Tuning a nanobody against an ArsR family regulator

The binder covers a surface where helices meet a pair of strands and their connecting loop, with hydrophobic side chains set among charged and polar ones. The target is an ArsR family transcriptional regulator from the TACK group, possibly one domain of it, and the binder is a 118-residue nanobody. All structures and binding effects here are predicted by computer, and none is a laboratory finding.

Target sequence: MSNSFLENPENEIEVLMGDIVRVLGLLLGRLWLSELCSEVSAFRTSLGRPQDFSEKDLKNAIKRLEDLKIVSVEEGLRATFGAPEQDFLVGLNVAVPIIEFLSKDEDVKRYRLLLKGS

Starting nanobody: EVQLQASGGGLVQPGGSLRLSCAASGITVSDYGMSWYRQAPGKQREVVATILRKGSIYYQDSVEGRFTISRDMAKNTVYLQMNSLKPEDTAVYFCNAKTFGYGYQNYWGQGTQVTVSS

Residues are numbered sequentially along each chain, without an antibody numbering scheme. At the start, the binder's CDR2 lies along target E75 and L77, its framework residues V47 and Q60 meet target A83, and its CDR3 spans the helices and target Q86 and F88. Each variant is compared with the template, the best design so far.

1. Y58->W in CDR2 is expected to hurt. The tryptophan keeps the tyrosine's contact with target L77 and reaches P84, while CDR3 gains contacts with target K59, K63 and D67. However, binder V47 and Q60 lose target A83, and binder L52 loses Q86. The larger ring may lever this edge of the nanobody away.

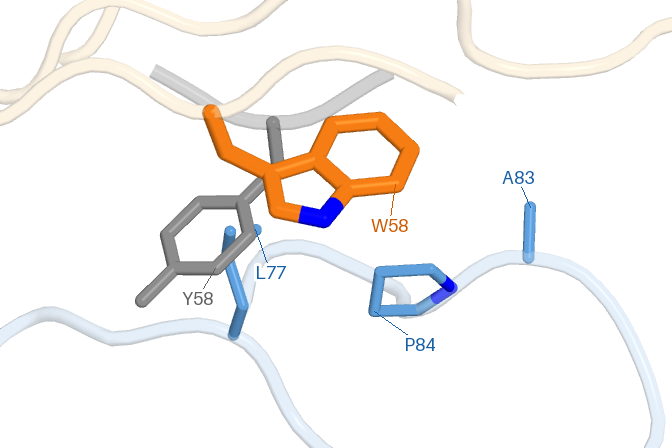
Y58->W near target L77, A83 and P84, with the old side chain gray, the new one orange and target residues blue. Each close-up shows one of several predicted models, with close polar atoms joined by dashes; the discussion ignores those that don't recur across predictions.

2. G33->S/T50->I/K54->Y is expected to hurt badly, and no reliable binding pose emerges. In the template, CDR1's G33 grazes target E75 and Q86, while in CDR2, T50 rests against target L77 and K54 makes a backbone hydrogen bond to E75. All three substitutions add bulk, but their effects cannot be separated.

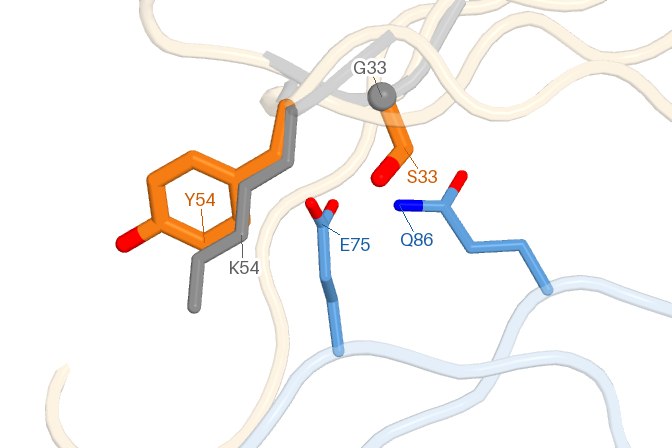
K54->Y and G33->S laid onto the template's pose, near target E75 and Q86.

3. With R53->N/F100->L/G103->P, the expected harm is large, and the complex cannot be modelled with confidence. Binder R53 had a salt bridge to target E75, which asparagine cannot make. Binder F100 sat among target L33, I62, K63, E66, V73 and F88, and G103 skimmed K63. Lost charge, lost ring or a stiffer CDR3 could each contribute.

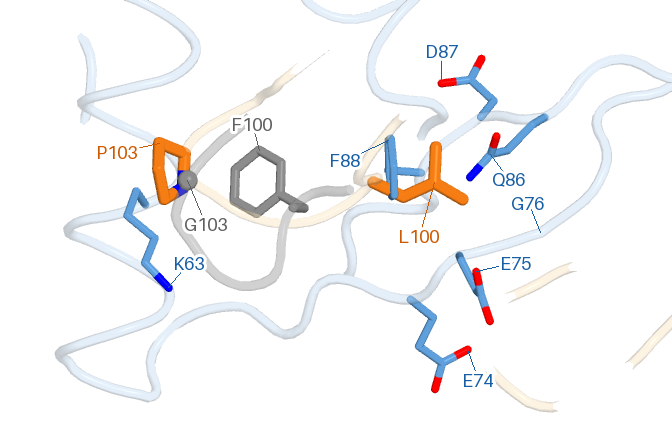
F100->L and G103->P laid onto the template's pose, with target K63, E75, Q86, F88 and neighbors.

4. Y58->V is expected to help, and this variant becomes the template. Valine keeps target L77 and adds P84, although binder T50 loses its own contact with L77. Tryptophan also reached P84, so that contact alone is not the explanation. A compact hydrophobic side chain probably fits against the leucine and proline without costing the framework its hold on A83.

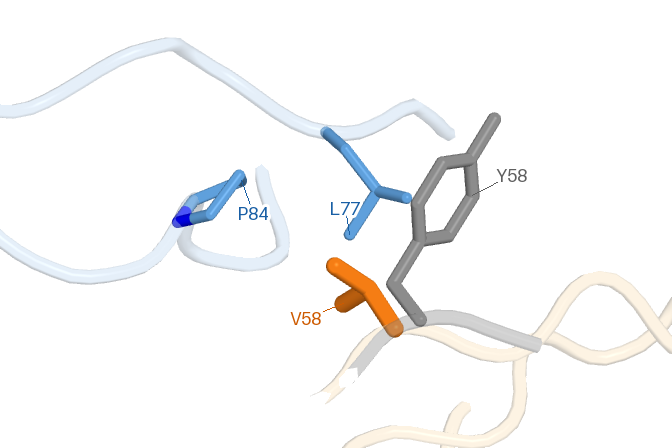
Y58->V beside target L77 and P84.

5. On its own, F100->L is expected to hurt severely, leaving no dependable pose. The binder's phenylalanine fills a pocket of target L33, I62, V73 and F88, bordered by K63 and E66. Leucine is hydrophobic too, but shorter and not flat, so the pocket seems to need the ring's size and shape. This substitution could be enough to account for variant 3.

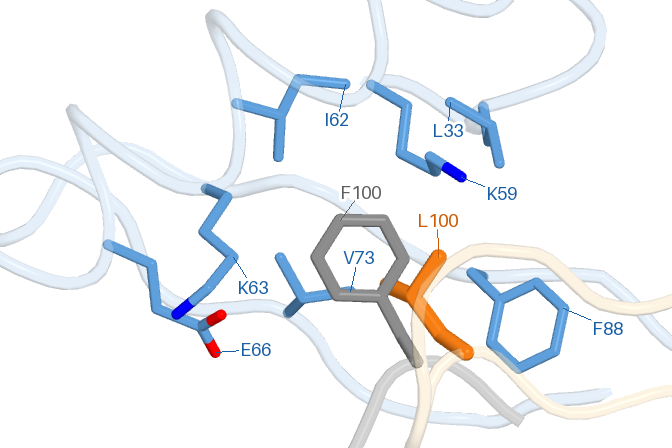
F100->L among target L33, K59, I62, K63, E66, V73 and F88.

6. L52->F in CDR2 is also expected to do great harm, with no convincing placement of the nanobody. The leucine nestles against target E75, G76, L77 and Q86. So close to the strands, there is probably too little room for a rigid ring.

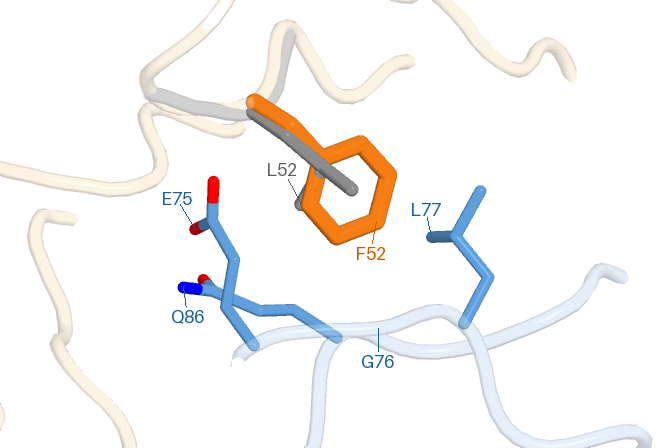
L52->F laid onto the template's pose, against target E75, G76, L77 and Q86.

7. S35->R, at the end of CDR1, is expected to hurt greatly. The serine only brushes target Q86, and with arginine the pose becomes uncertain. Light contact need not mean free space: a long, charged side chain may be impossible to accommodate between the two proteins.

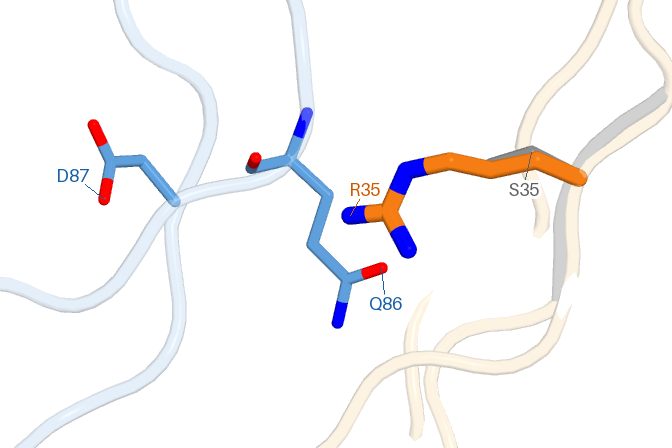
S35->R laid onto the template's pose, near target Q86 and D87.

8. For T99->F in CDR3, the expectation is that it hurts a great deal. Both side chains merely skim target F88, but the binder's neighboring F100 loses target E66. The added ring may disturb how F100 is seated, though the contacts change little for so large an effect.

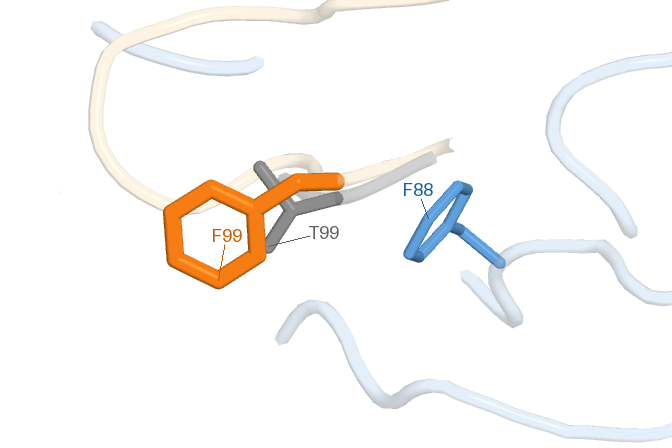
T99->F near target F88.

9. G33->N/L52->M/G101->S is expected to hurt heavily and yields no trustworthy pose. It alters the binder's close fit to the strands at L52 and adds side chains to glycines lying near target E75 and Q86 (G33) and K63 (G101). Crowding is plausible, but no single substitution can be blamed.

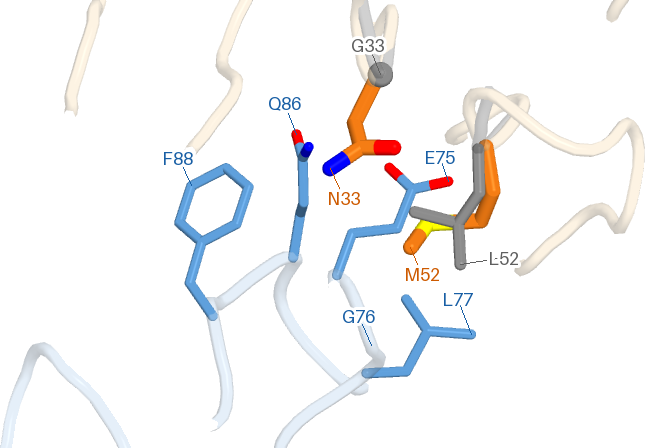
L52->M and G33->N laid onto the template's pose, near target E75, G76, L77, Q86 and F88.

10. G101->R in CDR3 is expected to help and is carried into the template. Like the glycine, the arginine has only marginal contact with target K63, so the contacts do not explain the gain. Replacing glycine might steady the loop beside F100, or the positive charge might suit an acidic target.

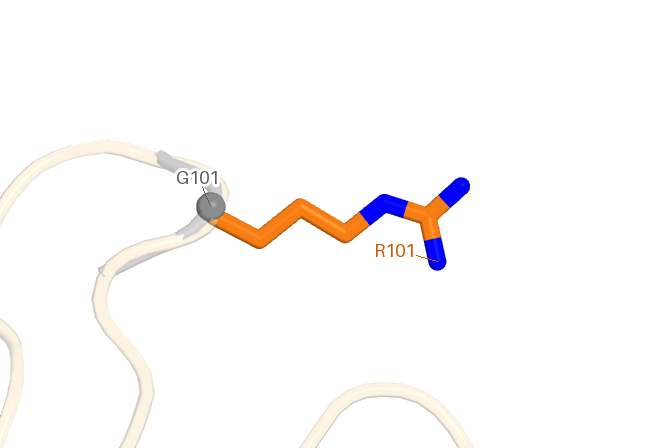
G101->R, with no target residue close enough to be drawn.

11. A large penalty comes with K98->R/T99->R/Y104->W, which is expected to hurt and has no well-defined pose. Binder K98 had a backbone hydrogen bond to target Q86 and lay against Q86 and F88. T99 grazed F88, and Y104 covered target L33, K59 and F88. Enlarging all three may overcrowd F88, though their shares are unknown.

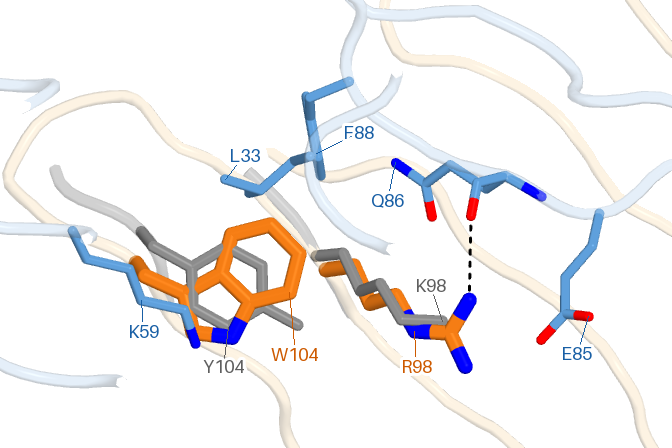
Y104->W and K98->R near target L33, K59, E85, Q86 and F88.

12. R53->T/Q105->A/N106->D is expected to help, and all three substitutions enter the template. By this stage the binder's R53 shows only a backbone hydrogen bond to target E75, without its original salt bridge. Threonine keeps that bond, adds another and sits against E75, as suits a short hydroxyl side chain beside a carboxylate. CDR3 positions 105 and 106 have no lasting target contact before or after. T53 offers the visible explanation, but it is not tested alone.

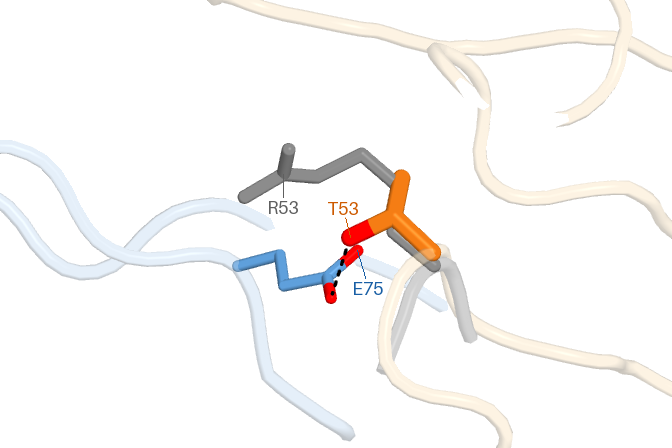
R53->T beside target E75.

13. T53->R/Y59->V/F100->Y is expected to hurt sharply, and the nanobody shifts on the target. Arginine restores the salt bridge to target E75 in place of threonine's extra hydrogen bond. In CDR2, V59 loses the tyrosine's faint contact with target A83. Binder Y100 keeps target I62, V73 and F88 and hydrogen-bonds to the K63 backbone, but no longer lies against L33, K63 or E66. Its hydroxyl may reposition the ring, though the other substitutions could share the blame.

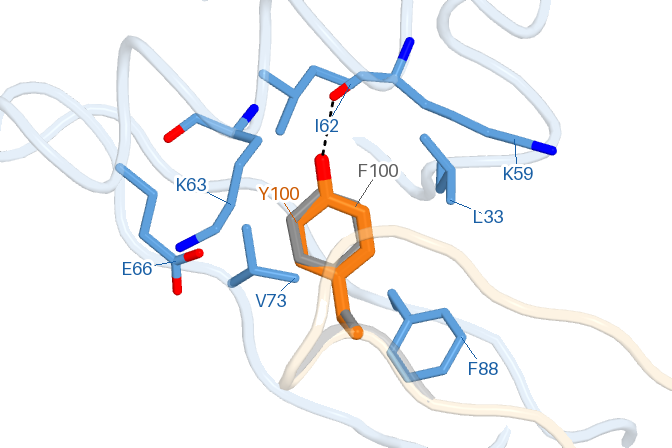
F100->Y among target L33, K59, I62, K63, E66, V73 and F88.

14. Y59->H is expected to make little difference, so the template stays. The binder's slight contact with target A83 disappears, which suggests that it contributes little.

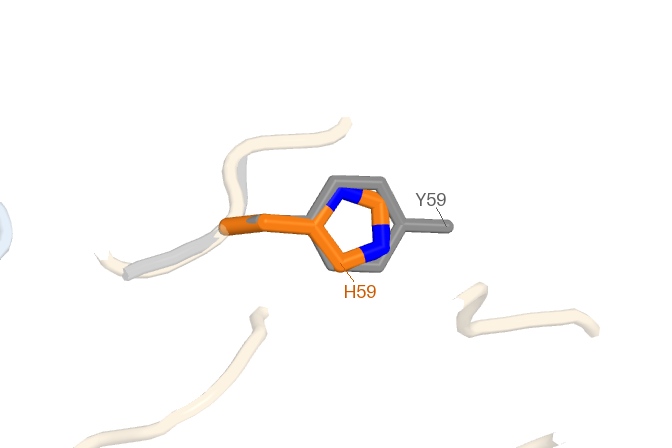
Y59->H, with no target residue near enough to show.

15. T99->I is expected to hurt. Isoleucine, like threonine, only grazes target F88, and the contacts give no reason for the loss. Taken with the greater harm from phenylalanine, this suggests that CDR3 prefers a small or polar residue here.

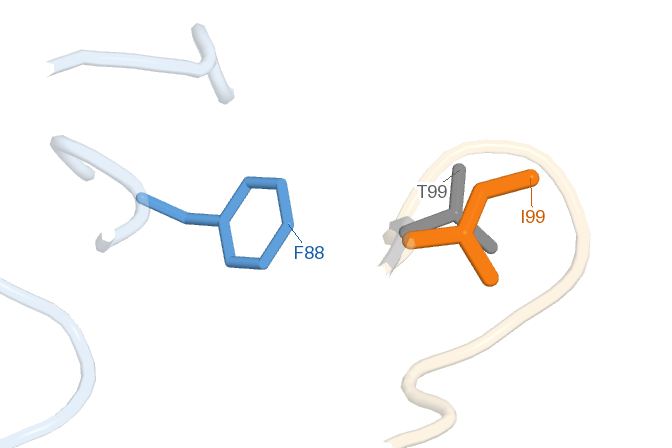
T99->I near target F88.

16. G103->N in CDR3 is likewise expected to hurt. The position remains at the fringe of target K63. Binder Y102 gains a backbone hydrogen bond to K63, but F100 loses target E66. Glycine may permit a loop shape that seats F100 better.

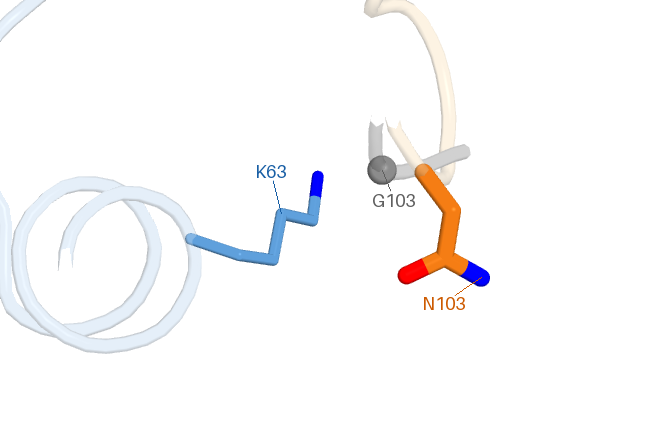
G103->N near target K63.

17. Y102->F is expected neither to help nor to hurt appreciably, and tyrosine is retained. Either ring on the binder just brushes target K63, so the hydroxyl appears dispensable.

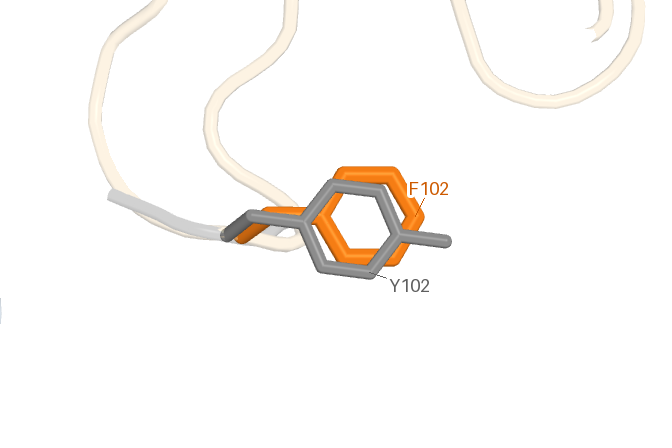
Y102->F, with no target residue within drawing range.

The best design is variant 12, which carries R53->T/Y58->V/G101->R/Q105->A/N106->D relative to the start. Its predicted binding is far better than the starting nanobody's, and its interface is modelled with confidence. In this model, binder T50 again touches target L77, and R101 makes a backbone hydrogen bond to target K63.

Final nanobody: EVQLQASGGGLVQPGGSLRLSCAASGITVSDYGMSWYRQAPGKQREVVATILTKGSIVYQDSVEGRFTISRDMAKNTVYLQMNSLKPEDTAVYFCNAKTFRYGYADYWGQGTQVTVSS

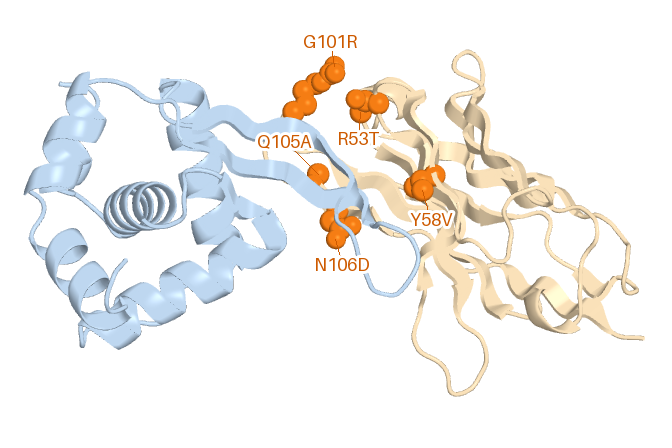
The final complex, with the target pale blue, the binder pale orange and side chains that differ from the start as orange spheres.

On the helical side of this target, the predictions favor phenylalanine at binder position 100, in the pocket of target L33, I62, V73 and F88. Binder K98 and Y104 support it around target F88, though neither is varied alone. The surrounding loop does best with threonine at 99, arginine at 101 and glycine at 103.

Along the strands, the predictions favor compact side chains on the binder: leucine at 52, valine at 58 against target L77 and P84, and probably threonine at 53, hydrogen-bonded to target E75. Binder K54 adds a backbone bond to E75, and V47 and Q60 hold target A83. Binder positions 59 and 102 tolerate the conservative substitutions tried. The changes to avoid, by these predictions, are shrinking F100 and adding bulk at binder positions 35, 52, 58, 99 or 103, even where the original residue hardly meets the target.